# Notebook: edits to a 72-residue minibinder

The target is a putative quinol monooxygenase from Pseudomonadota.

Target sequence: MSETALTALGVVRAKPGQERELGRRMAALLDPTRAEPGCIAYDLFQSTEDPAVWVLLERWRSAADLDAHVVTDHFAGFLARSDEVLDRPPDNFRLRRWPPDDLRVVS

Starting binder sequence: SEETLSEDDLREILDEIAREMAPRHGADDPEYLRSALRVIVQALLEYYGLPPASVRVYIDDDGNLIIEIEFA

Here is the predicted structure of the unmutated complex.
Amino acid sequence: MSETALTALGVVRAKPGQERELGRRMAALLDPTRAEPGCIAYDLFQSTEDPAVWVLLERWRSAADLDAHVVTDHFAGFLARSDEVLDRPPDNFRLRRWPPDDLRVVS
Amino acid sequence: SEETLSEDDLREILDEIAREMAPRHGADDPEYLRSALRVIVQALLEYYGLPPASVRVYIDDDGNLIIEIEFA
Repeated sequence: MSETALTALGVVRAKPGQERELGRRMAALLDPTRAEPGCIAYDLFQSTEDPAVWVLLERWRSAADLDAHVVTDHFAGFLARSDEVLDRPPDNFRLRRWPPDDLRVVS
Repeated sequence: SEETLSEDDLREILDEIAREMAPRHGADDPEYLRSALRVIVQALLEYYGLPPASVRVYIDDDGNLIIEIEFA
């Protein structure tokens, strides 16, 4: 059985004092992203030790569905103003293998 | 099908992500790497319905990135 689903991770860090605002903006992405045809899962996490650090755990039916996601109005809108709240560019990872013991970072 | 996440699987994923992140930031910022790797573990454990784990990340005396994982 071939592995077709894609796991992706988005890791971001807020500017000092923007931790809650970054979280609010990322949380606003949840419902519209989960409504996209290829989205299997889209879940937001915050570090308990450094509140500036946030992670999105994403599951997509295909790489093409993730490519479609990054040009949606809701994601492009978030990205267009993200320099207001991010202290550095996001780190994004695409993981090609499923189950997890076959996971690899793909860029 | 087997979807269980082992400690070795977590370590391998975290090692690969850390190797990608360190050059991108150019700072070798161990506190950011530690925080990011720990929340990634939390996210993966919650996705697979596994109990929490403690994660320690540090650079040893030889310059090696060390990731220690202990399940509660």

All structures and outcomes here come from computation: each result is a predicted change in binding, and none has been measured.

## The two helices and the charged rim

Trial 1 edits the starting design, the first running best, with I17E/A43E. The variant is a far poorer predicted binder, so the running best stands. In the running best, I17 on helix 1 lies against the target's F93, and A43 on helix 2 lies against its F45. Neither new glutamate gets a reliable modelled position. A likely reason is that a charged side chain is a poor partner for these aromatic rings.

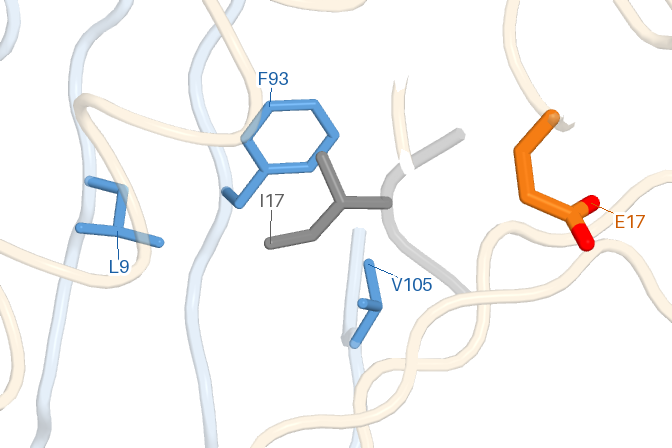
Close-up of I17E, laid onto the earlier design's pose, near the target's L9, F93 and V105; the old side chain is gray, the new one orange and the target's residues blue. Throughout, dashed lines are the polar contacts of just the one model drawn; the discussion ignores those that don't recur across predictions.

Trial 2 tests D29N/R34G. The pair is predicted to diminish binding, and neither edit is kept. D29, in the loop between the helices, forms salt bridges with the target's R13 and R88; R34 on helix 2 forms one with the target's E49. The replacements cannot be placed dependably, but neither asparagine nor glycine carries a charge, so both salt bridges are probably forfeited.

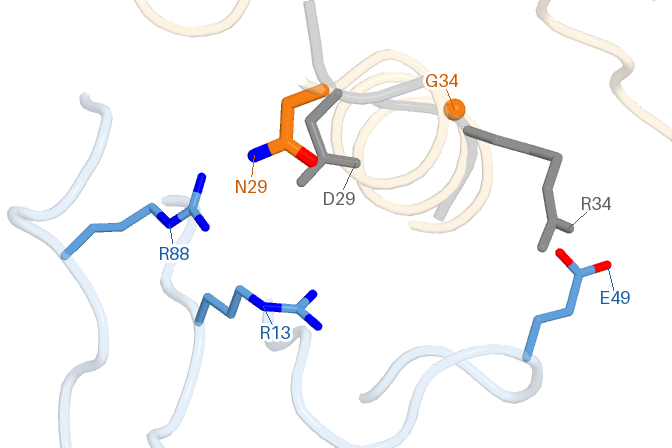
Close-up of D29N/R34G with the target's R13, E49 and R88.

## The N-terminal segment

Trial 3 carries T4S/D9R. It underperforms in silico, and the running best is unchanged. T4 sits in the N-terminal loop and D9 early in helix 1, and neither has a lasting contact with the target beforehand. The model gives no dependable position for S4 or R9, so the contacts leave this result unexplained.

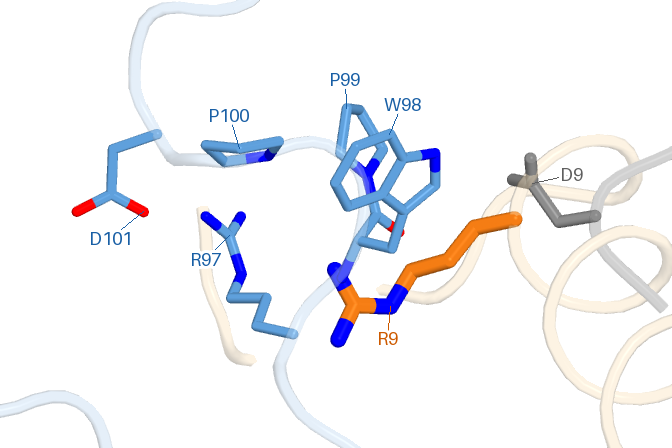
Close-up of D9R with the target's R97, W98, P99, P100 and D101.

Trial 4 pairs E3R/L5Y in the same N-terminal loop. The variant is expected to reduce affinity and is set aside. Both positions start without a steady contact. R3 then grazes the target's W98, P99 and V105, while Y5 rests against its R97. Elsewhere, the binder's R34 loses its salt bridge with the target's E49. The new touches may simply not repay that lost charge pairing.

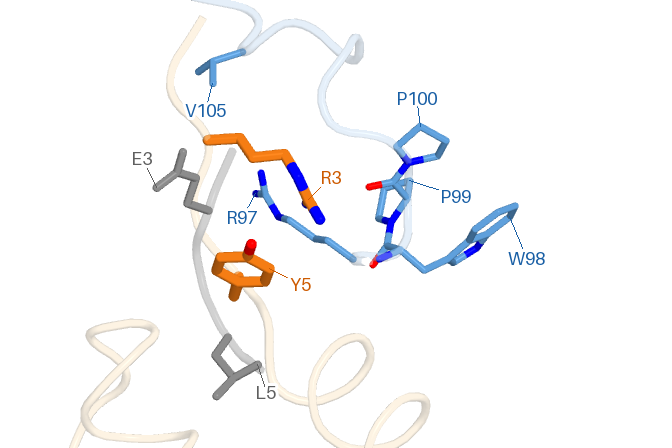
Close-up of E3R/L5Y with the target's R97, W98, P99, P100 and V105.

## M21, the loop aspartate and helix 2

Trial 5 combines M21Q/D29E. It is a poorer predicted binder, and the running best remains. M21 on helix 1 covers the target's D91 and F93, and D29 holds the salt bridges with R13 and R88. Neither replacement has a trustworthy modelled position. Glutamate keeps the negative charge, so charge alone cannot account for the result; glutamine's greater polarity beside F93 is one possible factor.

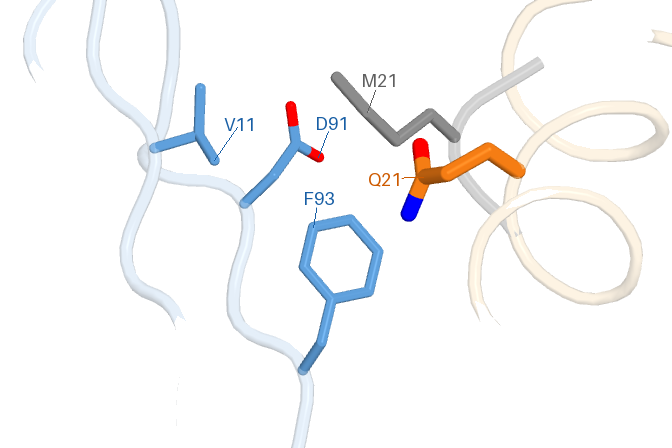
Close-up of M21Q with the target's V11, D91 and F93.

Trial 6 introduces E16S/V39M. The complex is predicted to be strongly destabilized, and neither edit goes forward. E16 on helix 1 has no steady target contact, whereas V39 on helix 2 sits against the target's S47 and V55. The modelled placements of S16 and M39 are both unreliable. Methionine is also nonpolar, so loss of greasy character is not the explanation, and the cause stays open.

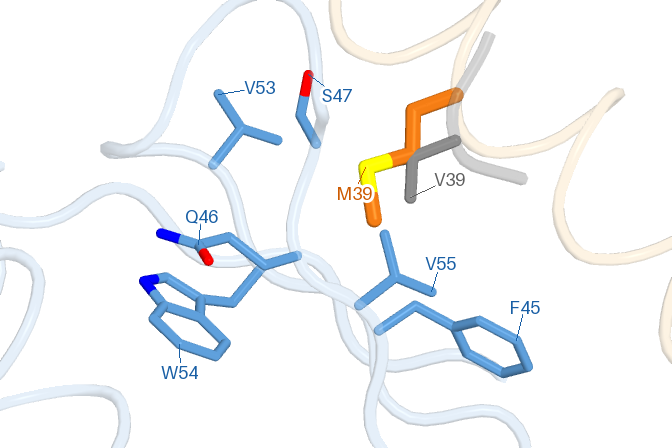
Close-up of V39M with the target's F45, Q46, S47, V53, W54 and V55.

Trial 7 makes V39L/A43V, two edits on helix 2. The variant outperforms the running best in silico and replaces it, with both edits carried forward. L39 now reaches the target's F45, Q46, S47, V53, W54 and V55, and V43 touches V55 and L57 as well as F45. The larger nonpolar side chains probably cover more of this strand surface, though the trial cannot divide the credit. There are costs: Y32 loses its hydrogen bond to the target's D91, E46 leaves F45, and D29 now has the like-charged D87 nearby.

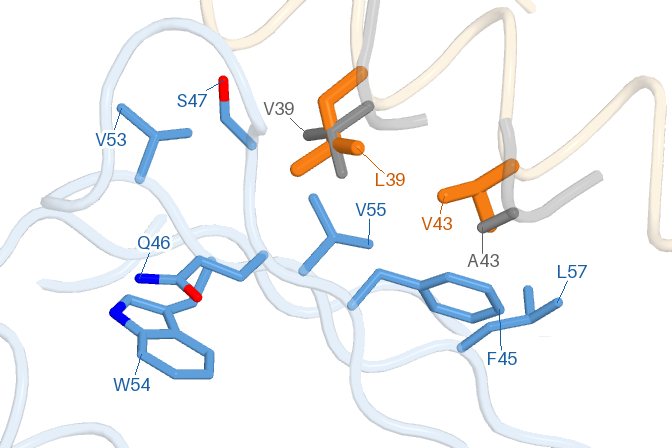
Close-up of V39L/A43V with the target's F45, Q46, S47, V53, W54, V55 and L57.

Trial 8 applies S1N/M21Q to the new running best. Binding is predicted to fall sharply, and the design is dropped. S1, at the chain's start, has no steady target contact; M21 still lies over the target's D91 and F93. Neither new side chain is placed with confidence. Exchanging a nonpolar side chain for a polar one beside F93 may contribute, but the edits are not separated.

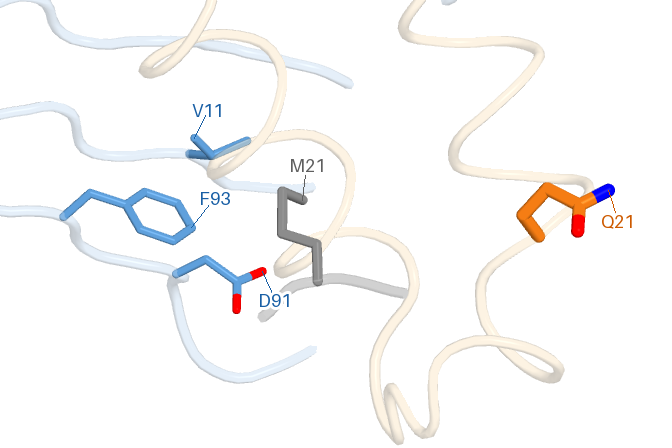
Close-up of M21Q, laid onto the earlier design's pose, with the target's V11, D91 and F93.

Trial 9 joins M21A/Y47H. It is a much poorer predicted binder, and the running best holds. M21 covers D91 and F93, while Y47 on helix 2 rests on the target's L57 and R59. The positions of A21 and H47 are uncertain in the model. Alanine is much smaller than methionine, so it probably covers less of F93; the share owed to histidine is unknown.

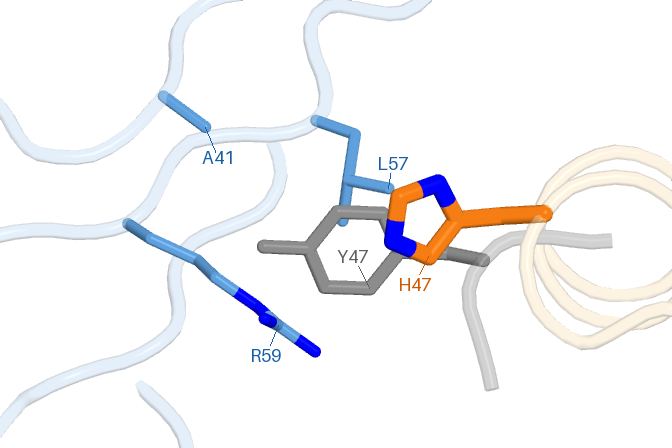
Close-up of Y47H with the target's A41, L57 and R59.

## The N-terminal segment and W98

Trial 10 brings L5I/D9E. The variant is predicted to boost binding, and both edits enter the running best. Before the change, L5 and D9 each lie against the target's W98. Afterward I5 only grazes that ring, while E9 keeps its contact and adds a hydrogen bond. The longer acidic side chain may reach W98 better, but the two edits were made together, so neither can be credited alone.

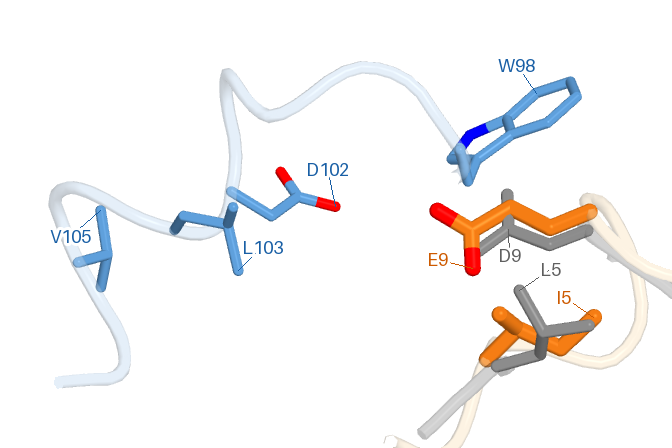
Close-up of L5I/D9E with the target's W98, D102, L103 and V105.

## F93, Y32 and L44

Trial 11 tries I17M/R38K. It underperforms in silico, and neither edit is retained. M17 touches the target's L9 and L95 in addition to F93, and K38 preserves the salt bridge with E49 but loses the packing that R38 had there. The binder's D28 also loses a salt bridge with the target's R88. That loss may outweigh the added nonpolar contact, which shows that more contacts need not mean a better prediction.

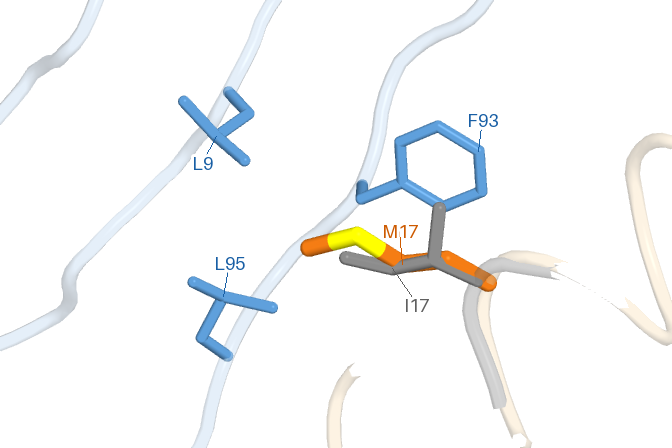
Close-up of I17M with the target's L9, F93 and L95.

Trial 12 holds I5A/Y32M. Affinity is expected to drop by a large margin, so the running best stays put. A5 loses the light touch on W98. Y32, at the start of helix 2, lies against the target's R13, V53 and R88, but M32 keeps only R13. The D28 salt bridge with R88 disappears too, and L39 and V43 each give up a contact. Losing tyrosine's broad aromatic ring is a plausible part of the cause.

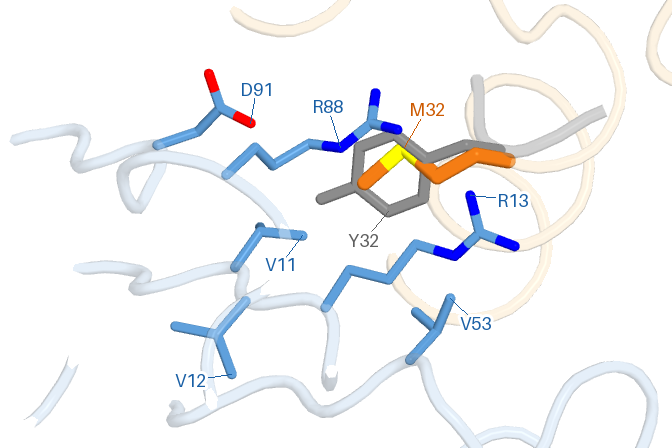
Close-up of Y32M with the target's V11, V12, R13, V53, R88 and D91.

Trial 13 makes E2K/L44N. The result is a far poorer predicted binder, and it is not adopted. E2 grazes the target's R59, a contact K2 lacks. On helix 2, L44 sits firmly against L9, while N44 only skims L9 and L57. Y47 loses its contacts with T7, and D28 its salt bridge with R88. Polar asparagine probably suits this nonpolar spot poorly.

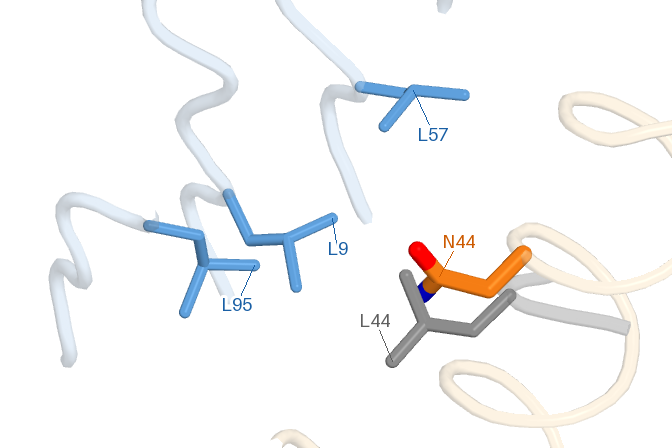
Close-up of L44N with the target's L9, L57 and L95.

## The strand-facing side of helix 2

Trial 14 sets L39V/L44Q. The complex is predicted to be heavily destabilized, and both edits are discarded. L39 spans the target's Q46, S47, V53, W54 and V55, and L44 covers L9. Neither replacement has a dependable modelled position. A smaller side chain at 39 and a polar one at 44 would both be expected to weaken nonpolar contact.

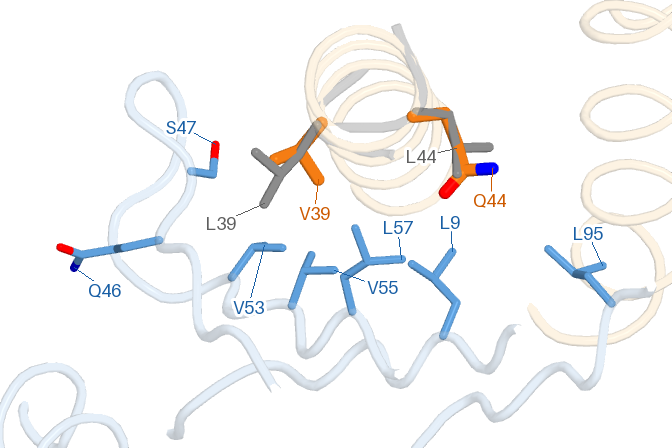
Close-up of L39V/L44Q with the target's L9, Q46, S47, V53, V55, L57 and L95.

Trial 15 places two tyrosines side by side, L39Y/I40Y. Binding is predicted to be greatly diminished, and the running best is untouched. L39 has the broad contact just described, and I40 rests on the target's V11. The model cannot place either tyrosine reliably. Their bulk may not fit where leucine and isoleucine sat, though no contact confirms this.

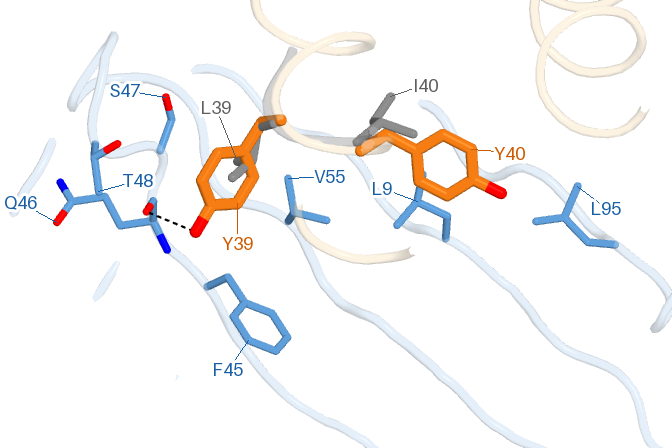
Close-up of L39Y/I40Y with the target's L9, F45, Q46, S47, T48, V55 and L95.

## W98, F93 and the F45 patch

Trial 16 pairs E9L/I17A. It is a much weaker binder by prediction, and neither edit is kept. L9 loses the hydrogen bond to W98 and merely brushes R97 and W98. A17 still touches F93, but with a smaller side chain. The D28 salt bridge with R88 and the Y47 hydrogen bond to R59 also vanish. Leucine's inability to hydrogen-bond through its side chain fits the loss at W98.

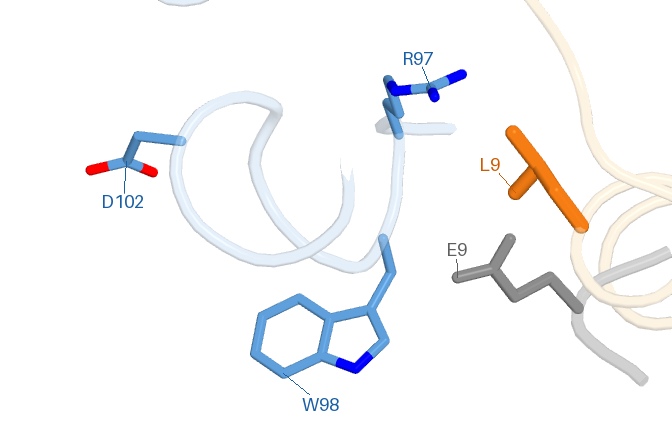
Close-up of E9L with the target's R97, W98 and D102.

Trial 17 alters helix 2 with R34L/V43S. The variant is expected to reduce affinity greatly, and the running best survives. L34 cannot replace R34's salt bridge with E49, and S43 keeps F45 but loses V55 and L57. New contacts appear, including a hydrogen bond from T4's backbone to R97, yet D28 loses its salt bridge with R88. Serine, small and polar, probably serves the nonpolar patch less well than valine.

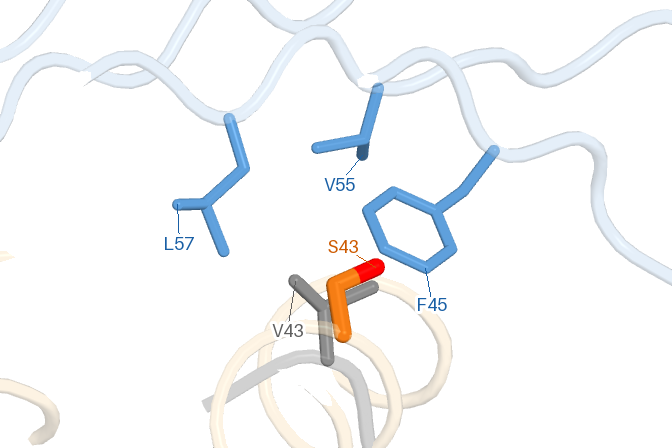
Close-up of V43S with the target's F45, V55 and L57.

## The chain start and position 41

Trial 18 tests S1M/V41T. It is a better predicted binder, and both edits join the running best. Neither position, in the N-terminal loop or on helix 2, has a steady target contact before or after. Elsewhere, Y32 gains contact with the target's V12 and L44 with its L95. These gains suggest an indirect effect, but the contacts do not show how the edits produce it.

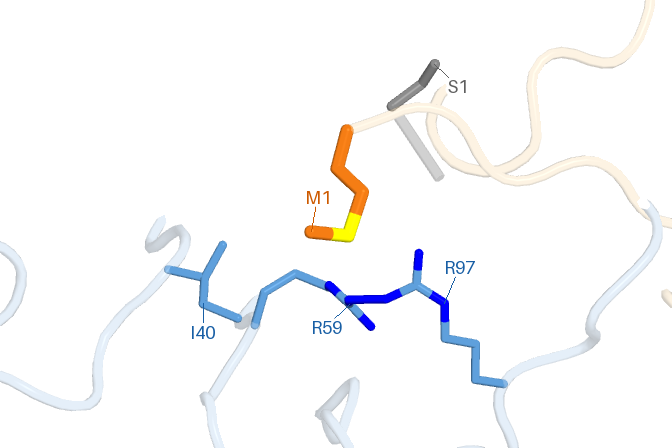
Close-up of S1M, with the old binder laid onto the new pose, near the binder's I40 and the target's R59 and R97.

## What this target wants from a binder

The design from trial 18 is the overall best, and is predicted to bind far better than the starting design. It carries S1M, L5I, D9E, V39L, V41T and A43V.

Final binder sequence: MEETISEDELREILDEIAREMAPRHGADDPEYLRSALRLITQVLLEYYGLPPASVRVYIDDDGNLIIEIEFA

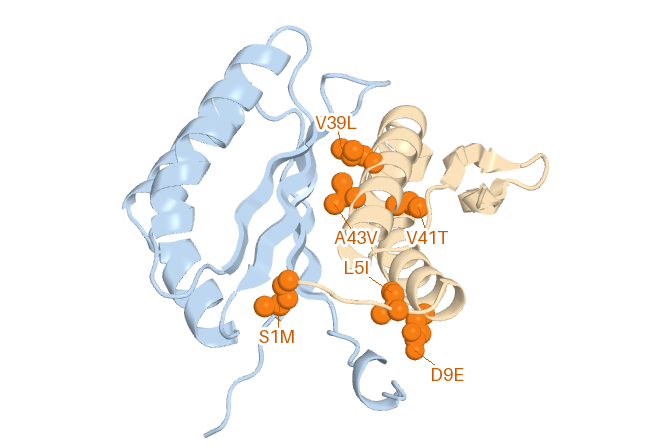
The whole final complex, with the target pale blue, the binder pale orange and the side chains that differ from the start shown as orange spheres.

The predictions favor a nonpolar helix 2 face against the target's strands. Leucine at 39 is the best supported choice: valine, methionine and tyrosine all appear in weaker designs. Valine suits 43, near F45, V55 and L57, where glutamate and serine fare badly. Leucine at 44 and isoleucine at 40 belong to the same face; polar side chains at 44 are best avoided.

On helix 1, I17 and M21 cover F93. Glutamate, alanine and methionine at 17, and glutamine and alanine at 21, all occur in poorer predicted binders. Tyrosines are favored at 32 and 47, where methionine and histidine, respectively, accompany large losses.

Around the rim, the predictions favor acidic D29 facing R13 and R88, and basic R24 facing D91. R38 stays near E49. R34 can pair with E49 too, but that contact is absent from the final model. Near W98, glutamate at 9 and isoleucine at 5 are the retained pair, although E9's hydrogen bond is not seen in the final model.

Because every trial joins two edits, these are preferences rather than proven single-residue effects. The safest reading is to keep the central patch nonpolar and well filled, match charges at the rim, and not judge a design by its number of contacts alone.